Mutations in a minibinder for a ribonuclease P protein

The target is the ribonuclease P protein component from Chloroflexota, or possibly one domain of it.

Target sequence: MSLSTKKRIKRPEEFHYVFECGRRYSSRFVNVIVSRNEFGYSRLGLAVGKRVGNAVTRNLVKRRLRNIFSLMDTISGWDVVIVAKYGCSDASFTKLTLVIRKLLLRAGVSMHSPRSYGNGTL

Starting binder: QEEEEEEEEQKKLRNLQHLFFYYYFLDDGDDAAKKAKETFKLIMKQAKKLKKKGLLTSNEAKALELLMEMYGKEQ

Predicted starting complex, target first:
Amino acid sequence: MSLSTKKRIKRPEEFHYVFECGRRYSSRFVNVIVSRNEFGYSRLGLAVGKRVGNAVTRNLVKRRLRNIFSLMDTISGWDVVIVAKYGCSDASFTKLTLVIRKLLLRAGVSMHSPRSYGNGTL
Amino acid sequence: QEEEEEEEEQKKLRNLQHLFFYYYFLDDGDDAAKKAKETFKLIMKQAKKLKKKGLLTSNEAKALELLMEMYGKEQ
């Protein structure tokens, strides 16, 4: 499912705010920067620049990242910016999904992190 | 007046960053890329100016570091 316009970060000043005030989580293929917002929902911003590839490649990467984000159960009230790095287009969908899931779980934005409960009371 | 001057200098850096993101996200070929590169140079110049005056906040420095990682050193 693709994100609606109201669930997308589109304005330059909003991207800048996330860069300035957000918390960064890095991997080889992407940086994920997260910031609280005052909306009752989460928004996705994508920064896929020319170093990633030509227009066709950039559009493929954007679509892939949107689809991956749609698979995540995110807590409402987060602005999430995903910055594609050089080489991001070479990563498989499965690899990118695992990477982004890990980063979002570490950021506290995703709800499907298994906590190490085990027999937690022990 | 000092507060007003400081606010204007920080506003300039903020506006340059907004302008950079505007050009960075345009898919207009060489024209947008040239303007993004030029704006990036202006950002670095203004950031050095603010740093010399002690007006560059830690949050602004973090944002600039991320911007340099995203865009700087690109060939």

All structures and changes in binding described here come from computer predictions, with no laboratory measurements.

1. Problem: A63, in the binder's third helix, packs against the target's F19 and E20. How does A63L compare with the starting design? Solution: The mutant ranks lower, so the start remains the running best. L63 reaches F19 but no longer packs on E20, and the binder's E69 loses its salt bridge to the target's K85. The space probably suits a small side chain, with leucine nudging the helix out of place.

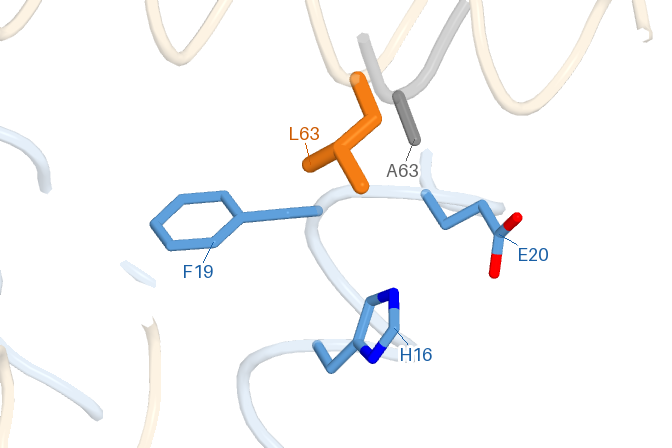
A63L beside the target's H16, F19 and E20, with the old side chain in gray, the new one in orange and target residues in blue. Throughout, dashed lines are the polar contacts of just the one model drawn; a bond that most other predictions lack is treated as absent in the text.

2. Problem: E74, in the binder's C-terminal tail, rests against the target's R51. What does E74Q do? Solution: It ranks lower and is dropped. Q74 only grazes R51. Glutamine has nearly the shape of glutamate without the negative charge, so weaker attraction to the arginine is a likely cause.

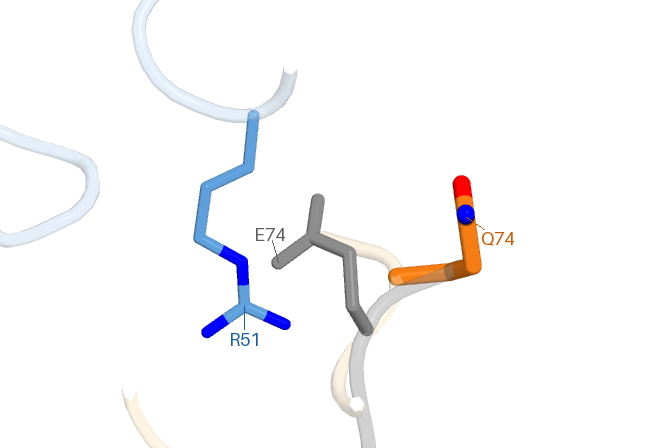
E74Q and the target's R51.

3. Problem: G29, in the loop after the binder's first helix, has no lasting contact with the target. How does G29Y fare? Solution: This mutant ranks higher and becomes the running best. Y29 has no lasting contact either, but other residues change partners. The binder's Y24 trades its hydrogen bond to the target's G49 backbone for bonds to the L46 and V48 backbone. The binder's F25 gains packing on the target's K10, while E69 gives up its bonds to the target's R24 and R51. The benefit seems indirect, perhaps because replacing glycine restricts the loop and resettles the neighboring helix.

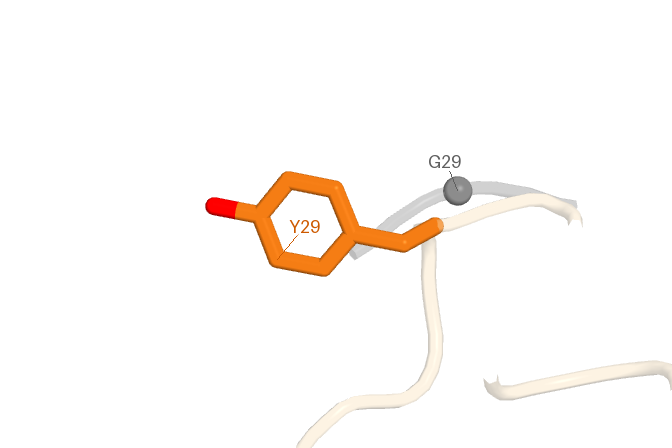
G29Y, with the old binder laid onto the new pose and no target residue near enough to draw.

4. Problem: Y24, in the binder's first helix, now hydrogen-bonds to the backbone of the target's L46 and V48. What follows from Y24W? Solution: The design ranks far lower, and G29Y stays the running best. W24 packs on the target's A47 but makes neither bond, and the binder's M70 loses its contacts with the target's G49 and R51. Tryptophan is bulkier and lacks tyrosine's hydroxyl, which probably makes it a poor partner for this stretch of backbone.

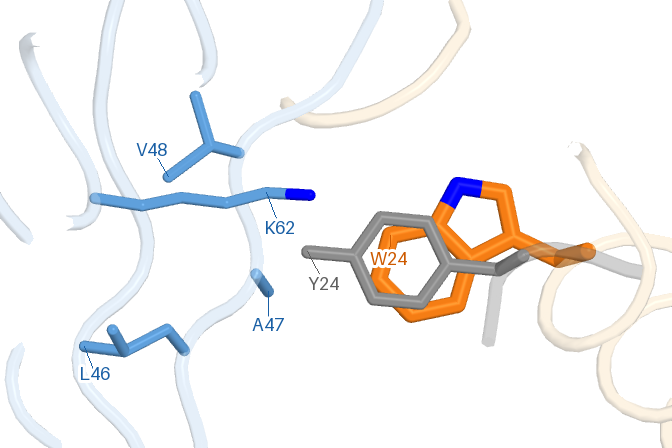
Y24W among the target's L46, A47, V48 and K62.

5. Problem: L66, in the binder's third helix, lies against the target's F19, R24, N31 and I33. Where does L66W rank? Solution: Far lower than the running best. W66 retains F19, R24 and I33 but loses N31. Across the interface, the binder's Y24 returns from the target's L46 and V48 to G49. The large indole ring may be too much for this site, forcing the binder to adjust around it.

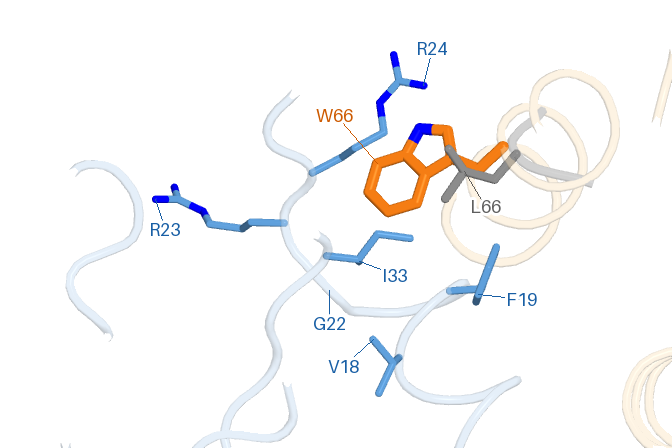
L66W, with the old binder laid onto the new pose, near the target's V18, F19, G22, R23, R24 and I33.

6. Problem: Q17, in the binder's first helix, both packs on and hydrogen-bonds to the target's H16. What is the effect of Q17R? Solution: The mutant ranks far lower and is discarded. The prediction cannot place it on the target with confidence, so there are no reliable new contacts to read. One possibility is that long, positively charged arginine cannot reproduce the fit of a neutral amide against the histidine.

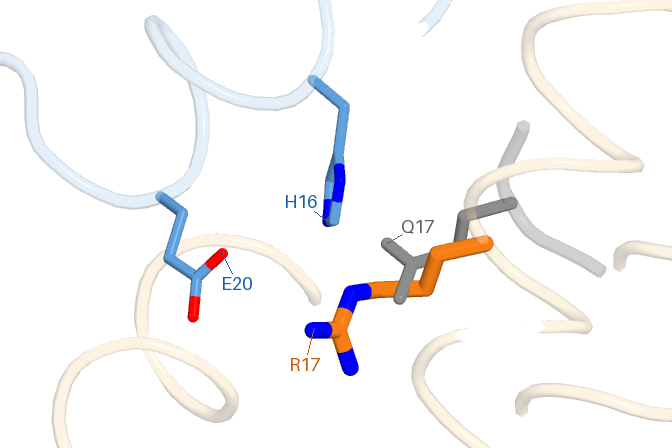
Q17R with the target's H16 and E20.

7. Problem: F21, in the binder's first helix, sits against the target's P12, F15, H16 and F19. How does F21M compare? Solution: It ranks far lower, leaving the running best in place. M21 keeps P12, H16 and F19 but loses F15. The binder also shifts, with its Y24 leaving the target's L46 and V48 for G49 and K50. Methionine is hydrophobic, but its slim, flexible chain may fill this largely aromatic patch less completely.

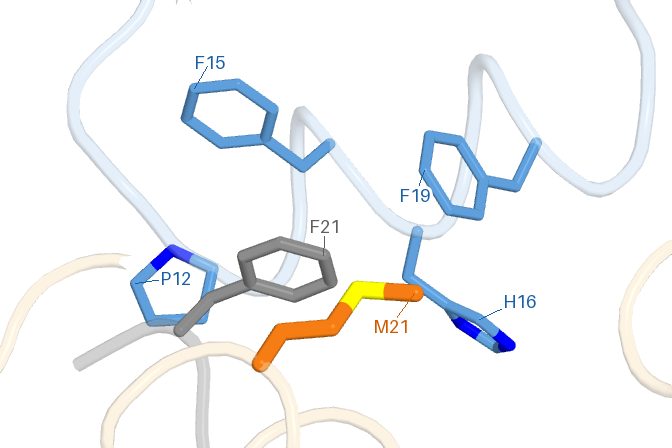
F21M against the target's P12, F15, H16 and F19.

8. Problem: K37, in the binder's second helix, makes only glancing contact with the target's K50. What comes of K37M? Solution: The ranking is essentially unchanged, and the mutation is not carried forward. M37 packs on K50 and removes a positive charge from beside it. That looks favorable, but the contact is probably too peripheral to matter much.

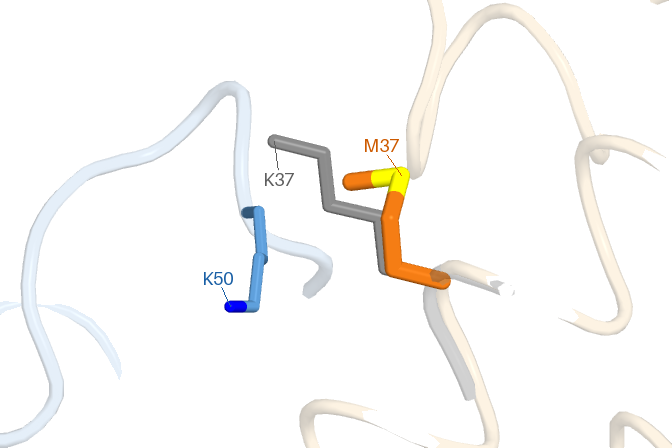
K37M next to the target's K50.

9. Problem: M70, in the binder's third helix, packs on the target's F19, A47 and G49, while its backbone hydrogen-bonds to that of K50 and R51. How does M70Q do? Solution: The result ranks far lower and is set aside. The binder changes position, and Q70 packs on the target's V83 in place of all those partners. Glutamine is close to methionine in length, so the likely trouble is a polar amide on a mostly nonpolar surface.

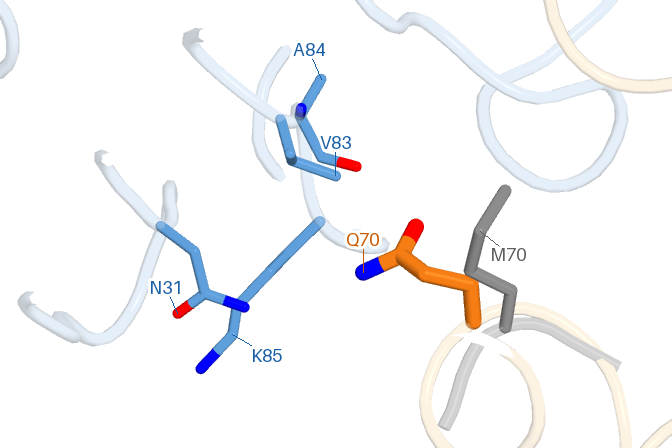
M70Q, with the old binder laid onto the new pose, near the target's N31, V83, A84 and K85.

10. Problem: K62, in the binder's third helix, brushes the target's F19 and R24. What happens with K62P? Solution: The mutant ranks far lower than the running best. P62 brushes the same residues, and although the binder's H18 loses packing on the target's E13, the contacts explain little. Proline lacks the backbone NH that a helix uses for hydrogen bonding, so it may distort the helix carrying the binder's A63, L66 and M70.

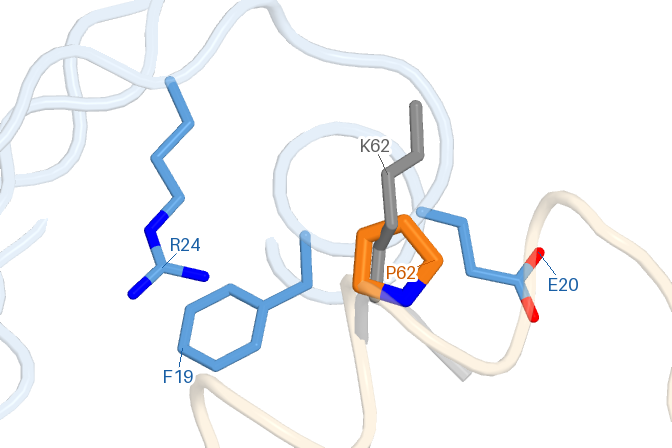
K62P near the target's F19, E20 and R24.

11. Problem: The binder's L66 still packs on the target's F19, R24, N31 and I33. How does L66F turn out? Solution: It ranks lower, though by less than L66W, and leucine stays. F66 keeps those partners and adds the target's V83. However, the binder's Y24 loses its bond to the target's L46, and its F25 loses the target's K10 and P12. Both aromatic replacements suggest that extra bulk here disturbs the seating of the first helix.

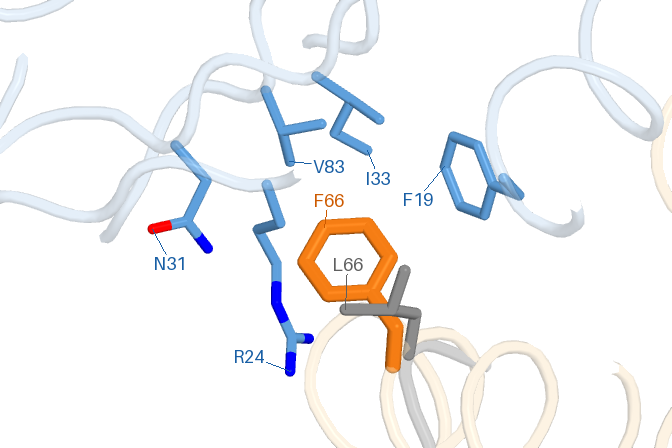
L66F, with the old binder laid onto the new pose, among the target's F19, R24, N31, I33 and V83.

12. Problem: The binder's M70 rests on the target's F19, A47 and G49, with backbone bonds to K50 and R51. What does M70N bring? Solution: A design that ranks lower, so methionine is retained. The pose moves, and N70 packs on the target's V83 and has a backbone hydrogen bond to R51. As with glutamine, the lost hydrophobic packing is the probable cost. Keeping a link to R51 may be why the fall is smaller.

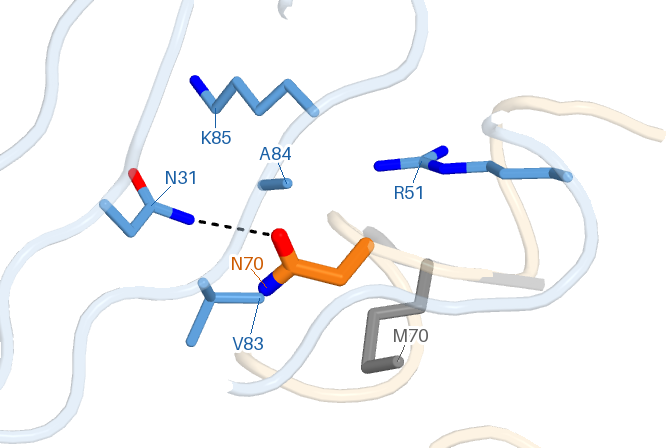
M70N, with the old binder laid onto the new pose, near the target's N31, R51, V83, A84 and K85.

13. Problem: D28, in the loop after the binder's first helix, has no consistent partner on the target. Where does D28N land? Solution: It ranks far lower and is not kept. N28 lightly touches the target's N59 and K62, while the binder's H18 and A63 lose packing on the target's E13 and E20, respectively. These changes do not clearly account for so large a drop. Aspartate's charge may be attracted to the target's nearby R58 and K62 even without a steady contact.

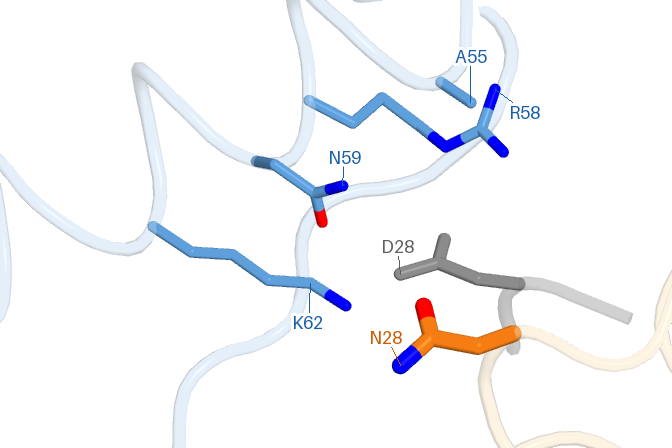
D28N near the target's A55, R58, N59 and K62.

14. Problem: The binder's M70 has its side chain on the target's F19, A47 and G49 and its backbone bonded to K50 and R51. How does M70Y compare? Solution: The mutant ranks far lower, and G29Y remains the running best. No dependable binding pose emerges. A rigid ring with a hydroxyl may not fit where methionine can bend. Together with the amide substitutions, this suggests a site suited to a flexible, nonpolar side chain.

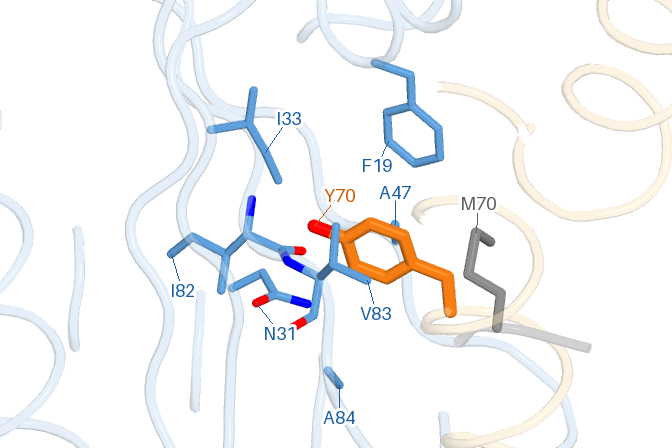
M70Y, with the mutant laid onto the earlier design's pose, among the target's F19, N31, I33, A47, I82, V83 and A84.

15. Problem: The binder's F21 packs on the target's P12, F15, H16 and F19. What does F21I do? Solution: This design ranks higher, making F21I/G29Y the running best. I21 keeps all of those partners, including the F15 that methionine lost. The binder shifts: its Y22 gains the target's P12, its Y23 backbone bonds to K50, and its Y24 leaves L46 and V48 to pack on G49. F21M causes a similar shift, so the movement alone is unlikely to explain the gain. Compact, branched isoleucine probably fits the patch better.

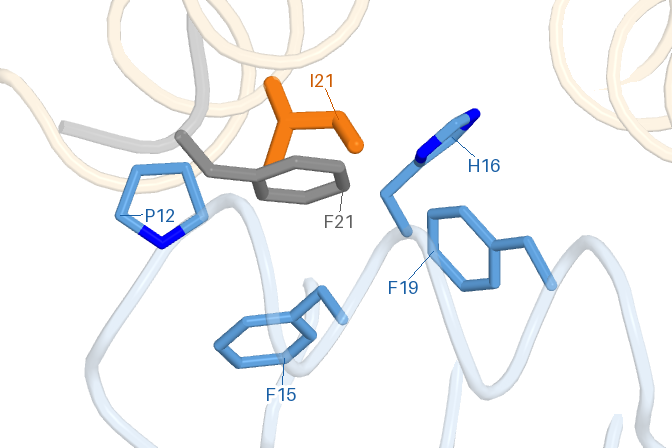
F21I against the target's P12, F15, H16 and F19.

16. Problem: In the running best, the binder's E74 only skims the target's R51. How does E74Q fare in this setting? Solution: It ranks far lower and is dropped. Q74 packs on R51, but the binder's Y23 and Y24 lose their backbone hydrogen bonds to the target's K50. Since the mutation ranks lower whether its contact with R51 loosens or tightens, the negative charge probably matters more than the packing.

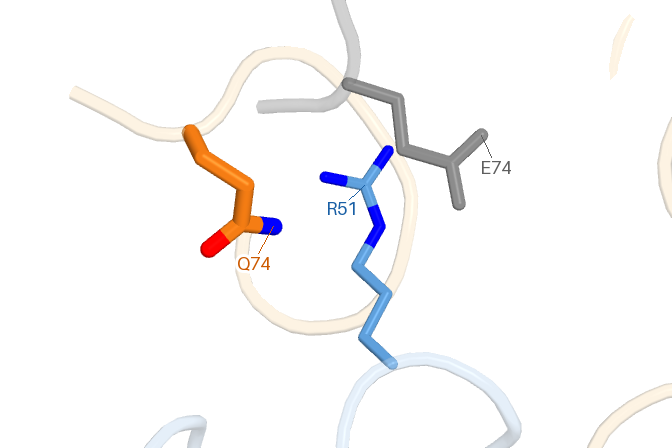
E74Q, with the old binder laid onto the new pose, beside the target's R51.

The overall best is F21I/G29Y, which ranks far higher than the start and has a confidently predicted interface.

Final binder: QEEEEEEEEQKKLRNLQHLFIYYYFLDDYDDAAKKAKETFKLIMKQAKKLKKKGLLTSNEAKALELLMEMYGKEQ

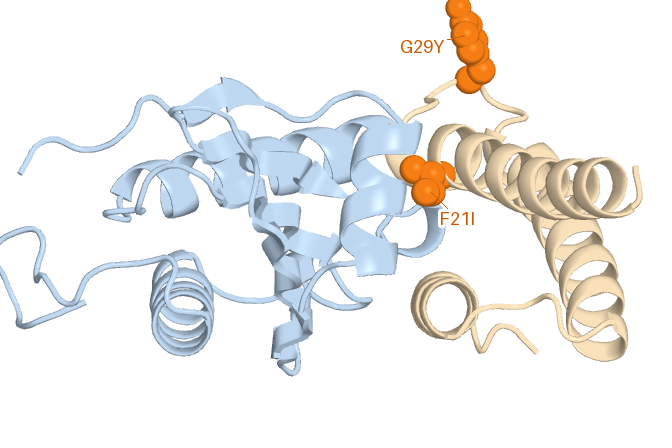
The whole final complex, with the target in pale blue, the binder in pale orange and the side chains that differ from the start as orange spheres.

For this target, the predictions favor a closely fitted hydrophobic core around its F19. From the binder's first helix, isoleucine at 21 covers the target's P12, F15, H16 and F19, while Q17 and H18 hydrogen-bond to H16. From the third helix, the preferred set is small alanine at 63, leucine at 66 and flexible methionine at 70, which finishes against the target's F19 and V83.

At the edge of this core, the binder's Y24 and F25 lie along the target's A47 to K50 stretch. Tyrosine is favored over tryptophan at 24, and over glycine at 29, where its effect appears indirect. Acidic residues are favored at binder positions 28 and 74, near basic parts of the target, and D28 ends up in a salt bridge with the target's R58.

The predictions argue against extra bulk at binder positions 63 and 66, amides or tyrosine at 70, methionine at 21, arginine at 17, proline at 62, and neutralizing D28 or E74.